Stepwise mutation of a nanobody against a hydroxymyristoyl-ACP dehydratase

The target was a hydroxymyristoyl-ACP dehydratase from Desulfomicrobiaceae, with this sequence: MDLTITAASPSQVTARLSFSAHDPWVREHFPGSPLLPGSLVLAAVLHLAEHLAAQTWTVRRLRCHAPVPPGSYRLCVTQQQGGVRGMLVDGQDTPLVSAELVP

The starting nanobody (VHH), numbered sequentially along its chain, was: QVQLQESGGGLVQAGGSLRLSCAASGSISGILAVGWYRQAPGKLRELVAAIYSRGATEYADSVKGRFTISRDNAKNTVYLQMNSLKAEDTAVYYCNALLLLSGRINPYWGQGTQVTVSS

Predicted structure:
Amino acid sequence: MDLTITAASPSQVTARLSFSAHDPWVREHFPGSPLLPGSLVLAAVLHLAEHLAAQTWTVRRLRCHAPVPPGSYRLCVTQQQGGVRGMLVDGQDTPLVSAELVP
Amino acid sequence: QVQLQESGGGLVQAGGSLRLSCAASGSISGILAVGWYRQAPGKLRELVAAIYSRGATEYADSVKGRFTISRDNAKNTVYLQMNSLKAEDTAVYYCNALLLLSGRINPYWGQGTQVTVSS
Repeated sequence: MDLTITAASPSQVTARLSFSAHDPWVREHFPGSPLLPGSLVLAAVLHLAEHLAAQTWTVRRLRCHAPVPPGSYRLCVTQQQGGVRGMLVDGQDTPLVSAELVP
Repeated sequence: QVQLQESGGGLVQAGGSLRLSCAASGSISGILAVGWYRQAPGKLRELVAAIYSRGATEYADSVKGRFTISRDNAKNTVYLQMNSLKAEDTAVYYCNALLLLSGRINPYWGQGTQVTVSS
């Protein structure tokens, strides 16, 4: 799975997240229906959150709103009051996965 | 280049406890997460618990309150404490590490350890 930061500001980091049906992670878990695990999205969110603040985070919530098939997606990690919110969206800005992190 | 060694599996009665260990060796810098997955015969691998590089944790709903993941950084070892075991917990348990290198996140797997819960 590829993760490329495309924009950064003091309060937000945006990245392109992409994977294929041939990704070893996907092939080992979902060979007939290749989908992105929520745990990979959370790992990416936590990695991007380090660009906003160097601290330990508690995962308050991880929600999978829709399946994430192979493709390219935008991951936005935004600092907000009392924490950080991660959002994985498709090309129509439809929320697919969301994560809420608190100190 | 990361090697993972699981241990601590075995046979236990329902209601009992086990502690699994996952020792990491090799090129371990850049590990984003270490987790435990399980697979019963004829089923897909499922996440049980994960611990992330900065200490955040995640649990499957089916194990919340019963299982605890922890890390000993001095030993490069992650533990899964499994309490109040049920027959449904019977599976091969795999350690997994997610490594970030050059803009890619890749998985590494251990060989697995069998956990069998009898009534």

All structures and all changes in binding were computational predictions, and none was confirmed by measurement.

Step 1 combined Y52I and R54P in CDR2, and the variant was predicted to bind less avidly than the incumbent, at this point the starting design. Neither molecule could be placed reliably on the target, so contacts offered no explanation. The mutations removed an aromatic ring and a positive charge, and their effects could not be separated.

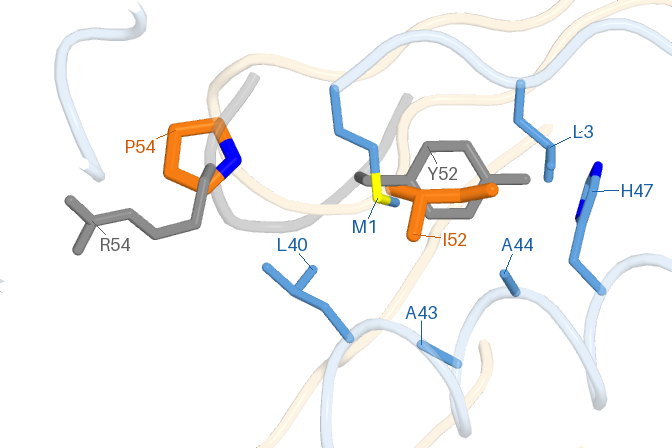
Y52I and R54P near target Met1, Leu3, Leu40, Ala43, Ala44 and His47, with the old binder laid onto the new pose, old side chains in gray, new ones in orange and target residues in blue. Throughout, dashed lines are the polar contacts of just the one model drawn; the description keeps to bonds found in a majority of the models.

With R104Y, in CDR3, binding at step 2 was expected to decrease relative to the incumbent. A long, positively charged side chain gave way to a neutral aromatic one, but the binding geometry remained uncertain and no particular contact could be blamed.

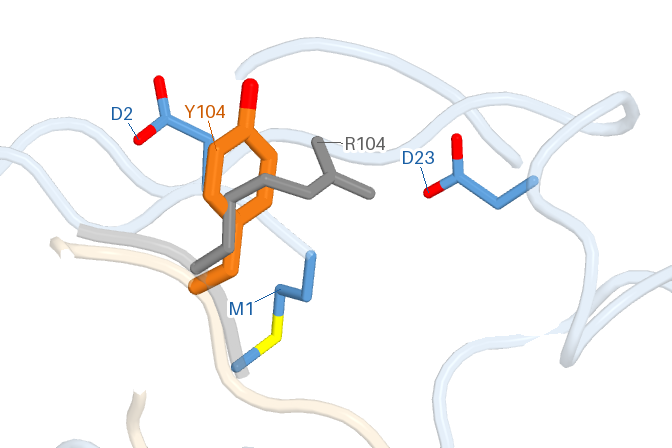
R104Y with target Met1, Asp2 and Asp23.

After R54Q in step 3, the binder was predicted to bind more loosely. Glutamine kept a polar side chain at this CDR2 position while giving up the charge. Again there was no dependable model of the complex to interpret.

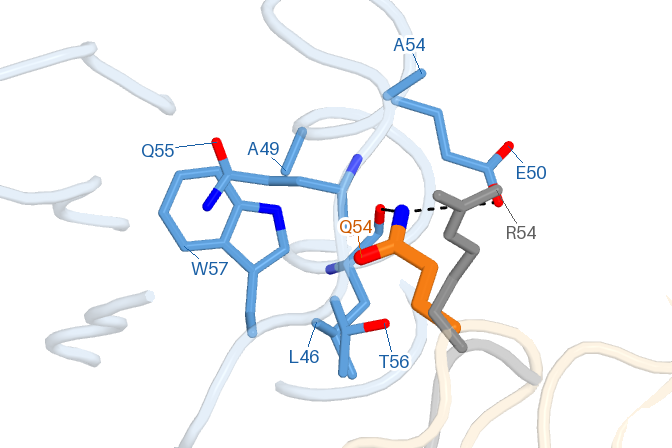
R54Q with target Leu46, Glu50, Ala54, Gln55, Thr56 and Trp57.

Step 4 paired Y52E with R54Q, and the computed result was a loss of binding. The pair made CDR2 more negative without settling the binder in a defined position. Since R54Q had been unfavorable alone, the effect of the glutamate was unclear, and the starting design remained the incumbent.

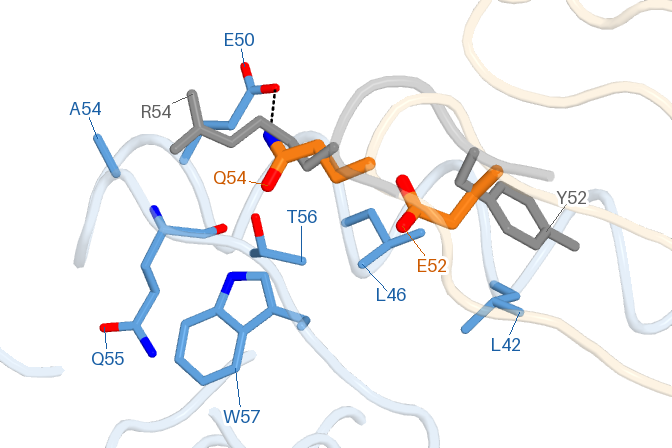
Y52E and R54Q with target Leu42, Leu46, Glu50, Gln55 and Trp57.

In the A56T variant of step 5, the modelled association with the target was far stronger than in the incumbent. The complex now had a well-defined arrangement, in which the binder's Thr56, in CDR2, packed against target Leu46 and Trp57 and hydrogen-bonded to the backbone of Trp57. Threonine offers both a methyl group for packing and a hydroxyl for a backbone partner, which plausibly anchored CDR2 where a target helix met a loop. A56T was carried forward.

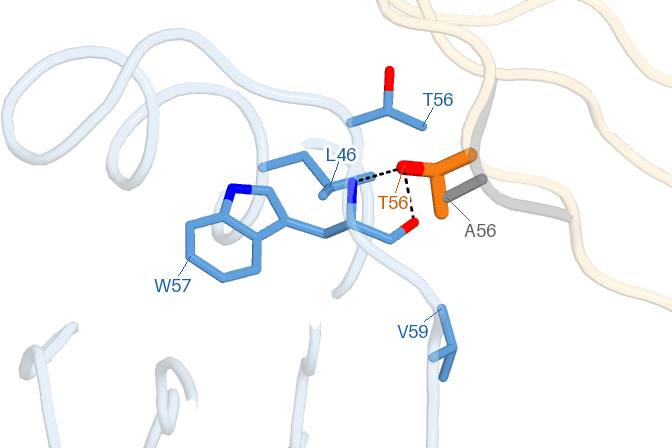
A56T with target Leu46, Thr56, Trp57 and Val59.

The L98F variant of step 6 was expected to show binding on par with the incumbent. At this CDR3 position, phenylalanine rested against target Leu40 as leucine had, and the binder's Ile105 gained packing with target Leu3 and Leu40. The larger ring appeared to be accommodated without any clear benefit, and the mutation was not retained at this step.

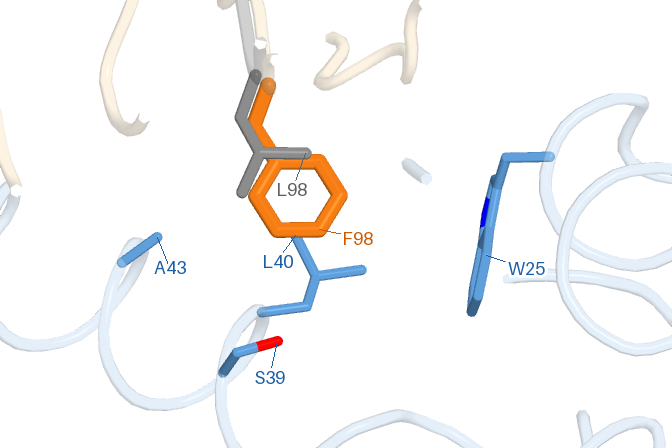
L98F with target Trp25, Ser39, Leu40 and Ala43.

Step 7 introduced R54N, and the variant was predicted to bind far less avidly than the incumbent. The binder's Arg54 had formed a salt bridge with target Glu50, packed along Glu50, Ala54 and Gln55, and made a hydrogen bond from its backbone to target Thr56. With asparagine, the binder could no longer be positioned with confidence. A short, neutral side chain presumably could supply neither the reach nor the charge, an interpretation also consistent with the earlier result for glutamine.

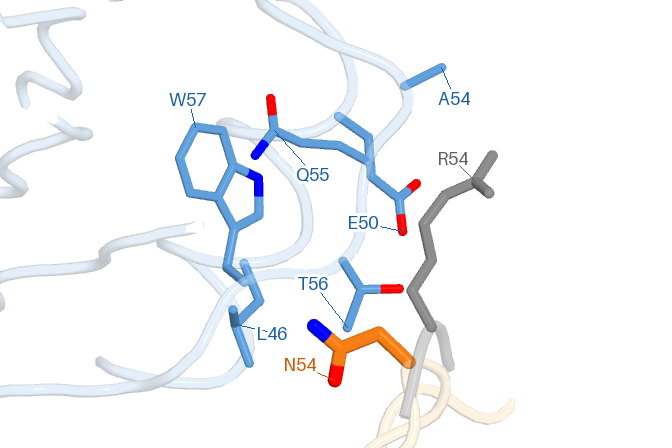
R54N with target Leu46, Glu50, Ala54, Gln55, Thr56 and Trp57.

Once L100G was made in step 8, binding was expected to fall sharply relative to the incumbent. Leu100, in CDR3, had lain against His47 on a target helix, whereas glycine kept no persistent contact. New interactions appeared between binder Arg45, Leu47 and Ile105 and target His29, Ser39 and Ala44, respectively, but did not compensate. Removing the side chain probably uncovered the histidine and may also have made the loop more flexible.

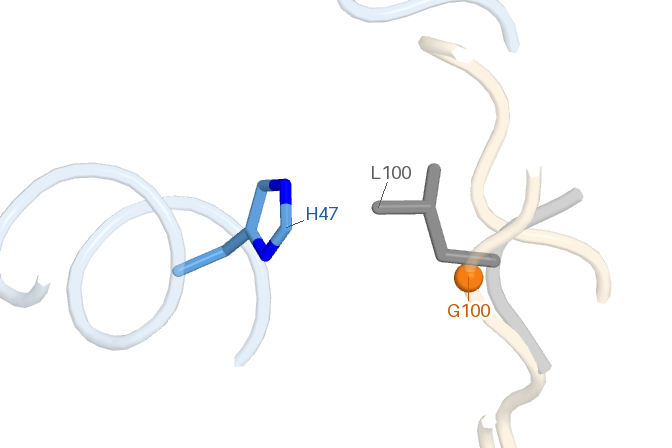
L100G with target His47.

After L98I and L100R together in step 9, the binder was predicted to hold the target more loosely. Ile98 extended its packing from target Leu40 to Ser39 and Ala43, and Arg100 both packed against and hydrogen-bonded to target His47. Binder Ile105 also reached target Leu3 and Ala44, while Asn106 bonded to the backbone of target Met1. These added contacts did not explain the decline. Confining a charged group beside the histidine may have been costly, but neither mutation was tested alone.

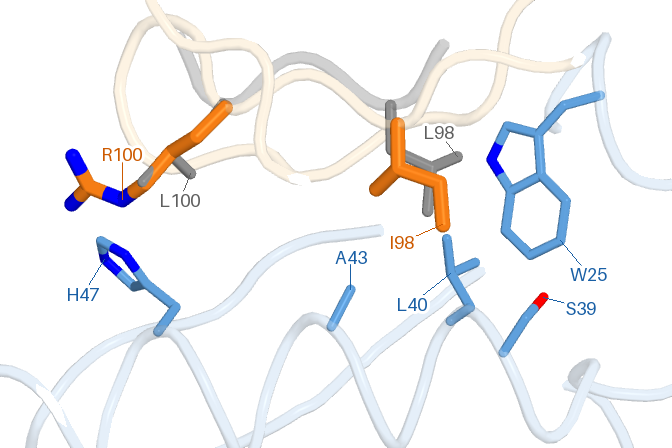
L98I and L100R with target Trp25, Ser39, Leu40, Ala43 and His47.

Step 10 made I105Y in CDR3, and the computed result was a large loss of binding. Ile105 had packed against target Met1, and the two residues had shared a backbone hydrogen bond. The tyrosine variant had no reliable placement. Because tyrosine can make the same backbone bond, the likelier problem was its bulky, polar-tipped ring, which may not have fitted beside the target's N-terminal strand.

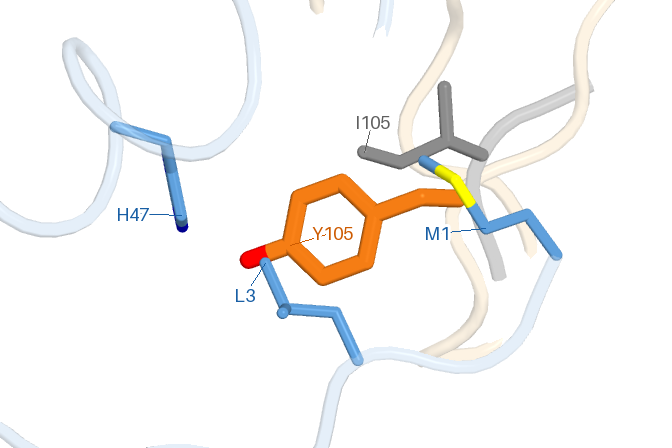
I105Y with target Met1, Leu3 and His47.

In step 11, the Y52I variant had a far weaker modelled association with the target than the incumbent. Binder Tyr52 had lain across target Leu42, Ala43 and Leu46, a nonpolar stretch of helix, and without it the geometry of the complex became uncertain. Hydrophobicity alone seemed insufficient here, perhaps because a branched isoleucine could not cover the same surface as a flat ring.

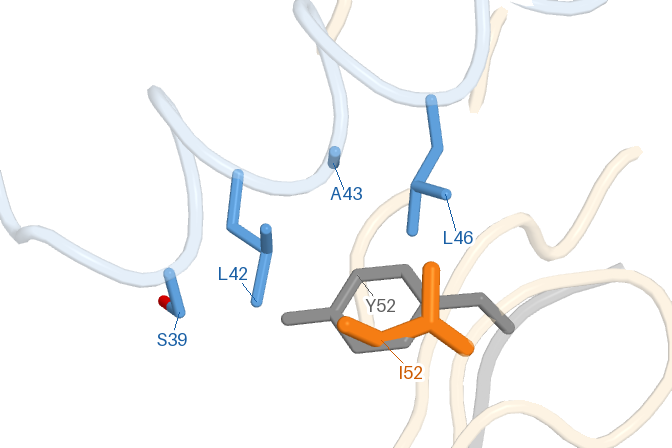
Y52I with target Ser39, Leu42, Ala43 and Leu46.

The variant of step 12, carrying L98F and N106D in CDR3, was expected to show stronger binding than the incumbent. Phe98 packed against target Ser39 and Ala43 as well as Leu40, and binder Ile105 gained contacts with target Leu40 and Ala44. Asn106 had lacked a consistent partner, and Asp106 only grazed target Met1 and Trp25. As L98F alone had been neutral, the gain seemed to require the aspartate, either by itself or together with the ring. Its sparse contacts suggested an indirect effect, perhaps on how the loop was seated. Both mutations were carried forward.

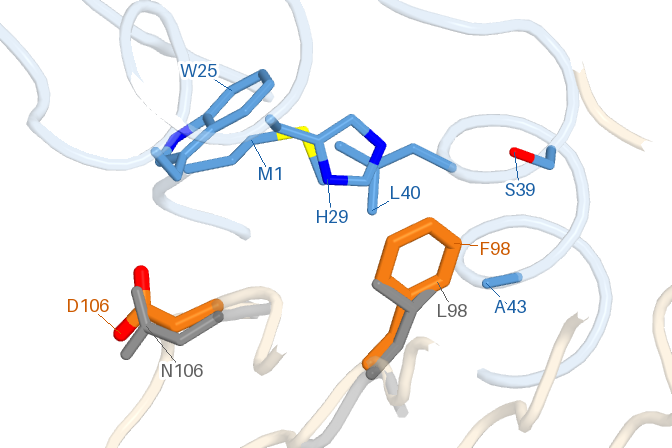
L98F and N106D with target Met1, Trp25, His29, Ser39, Leu40 and Ala43.

The R104F variant of step 13 was predicted to bind far less avidly than the new incumbent. Binder Arg104 had formed a salt bridge with target Asp2, whereas phenylalanine merely packed against Met1 and Asp2. Binder Arg45 and Asp106 gained hydrogen bonds to the backbone of target His29 and Met1, respectively, and binder Trp109 met target Phe30, without offsetting the loss. This acidic site appeared to need a positive partner, in keeping with the earlier result for tyrosine.

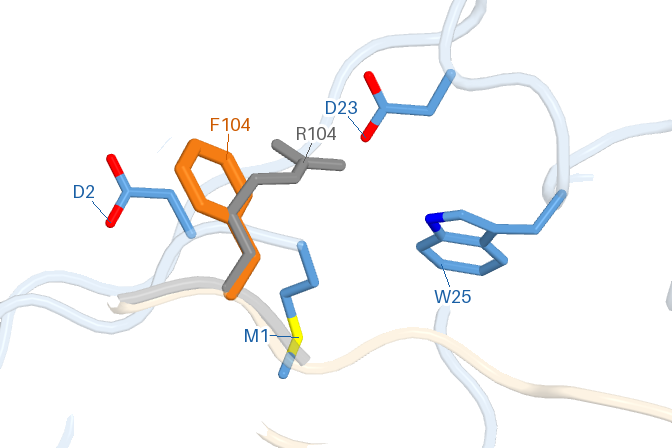
R104F with target Met1, Asp2, Asp23 and Trp25.

With R104L and I105P in step 14, binding was expected to decrease greatly relative to the incumbent. The variant had no trustworthy binding geometry. Leucine could not replace the salt bridge to target Asp2. Proline, lacking an amide hydrogen and constraining the backbone, may have disturbed the pairing with target Met1 and the packing that Ile105 had made on Met1, Leu40 and Ala44. Either change could have accounted for the result.

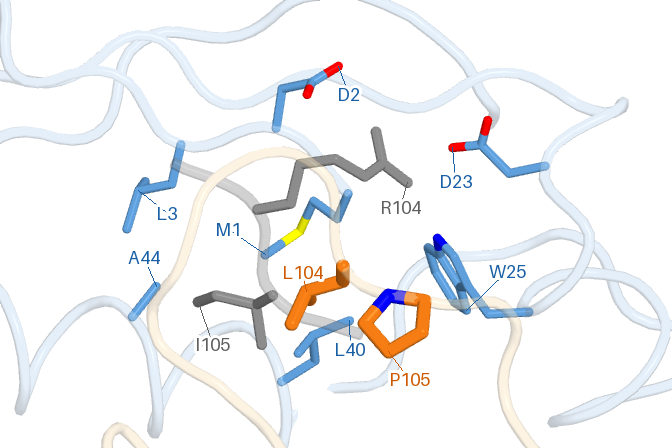
R104L and I105P near target Met1, Asp2, Asp23, Leu40 and Ala44, with the variant laid onto the earlier design's pose.

After E58L in step 15, the binder was predicted to bind more tightly. Glu58, in CDR2, had made only glancing contact with target Ser39, Leu42 and Leu62, and leucine packed against all of them. Binder Leu47 also met target Ser39, and Asp106 hydrogen-bonded to the backbone of target Met1. A nonpolar side chain presumably suited this leucine-rich patch better than a carboxylate, which is costly to remove from water. E58L was carried forward.

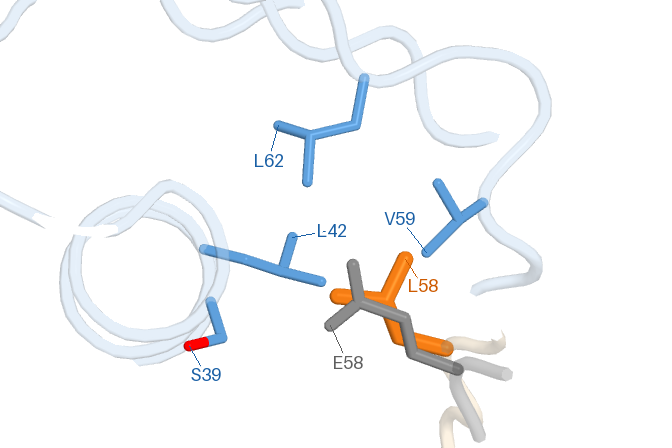
E58L with target Ser39, Leu42, Val59 and Leu62.

Step 16 introduced L100Y, and the computed result was essentially no change in binding. Tyrosine lay against target His47 as leucine had. Binder Arg45 gained packing and a hydrogen bond with target His29, and Arg54 gained packing with target Thr56, with no net benefit. Either large, uncharged side chain seemed able to cover the histidine, and the incumbent was kept.

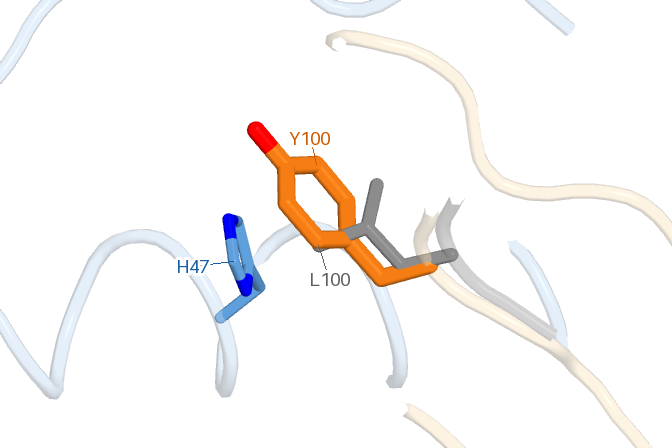
L100Y with target His47.

The best design overall was that of step 15, which carried A56T, E58L, L98F and N106D and was predicted to bind far better than the starting nanobody. Its sequence was: QVQLQESGGGLVQAGGSLRLSCAASGSISGILAVGWYRQAPGKLRELVAAIYSRGTTLYADSVKGRFTISRDNAKNTVYLQMNSLKAEDTAVYYCNAFLLLSGRIDPYWGQGTQVTVSS

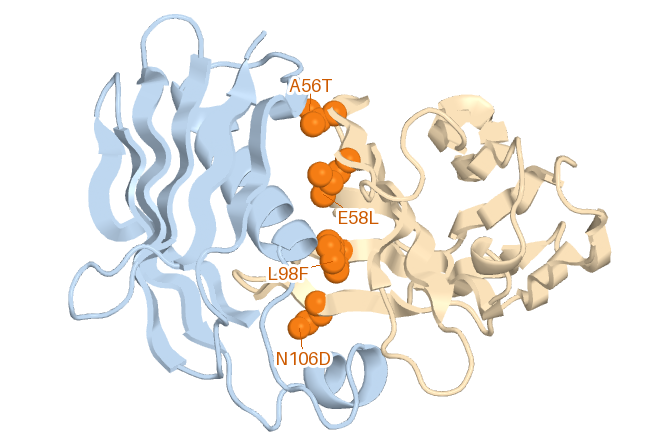
The whole final complex, with the target in pale blue, the binder in pale orange and the side chains that differ from the start as orange spheres.

The predictions favored a binder that covered the target's helical face from Ser39 to His47 with uncharged side chains. In CDR2, this meant the ring of Tyr52 over target Leu42, Ala43 and Leu46, with a hydrogen bond to the Ser39 backbone, a threonine at position 56 to engage target Leu46 and the Trp57 backbone, and a leucine at position 58 against target Leu42 and Leu62. In CDR3, position 98 accepted leucine or phenylalanine over target Leu40, and position 100 accepted leucine or tyrosine against target His47. Phe98 accompanied a gain only when paired with Asp106.

Around this face, the models favored positive charge opposite the target's acidic residues, with binder Arg54 bridging to Glu50 and binder Arg104 to Asp2 and Asp23. They also placed CDR3 along the target's N-terminal strand, through backbone bonds from Gly103 to target Leu3 and from Ile105 to target Met1. Framework residues Tyr37, Arg45, Leu47 and Trp109 added contacts around target His29, Phe30 and Ser39, although these positions were never varied.

The predictions argued against neutralizing Arg54 or Arg104, giving up the ring at position 52, leaving a carboxylate at position 58, removing the side chain at position 100, or placing tyrosine at position 105. Added contacts alone were a poor guide, since several variants gained them while predicted binding stayed level or fell.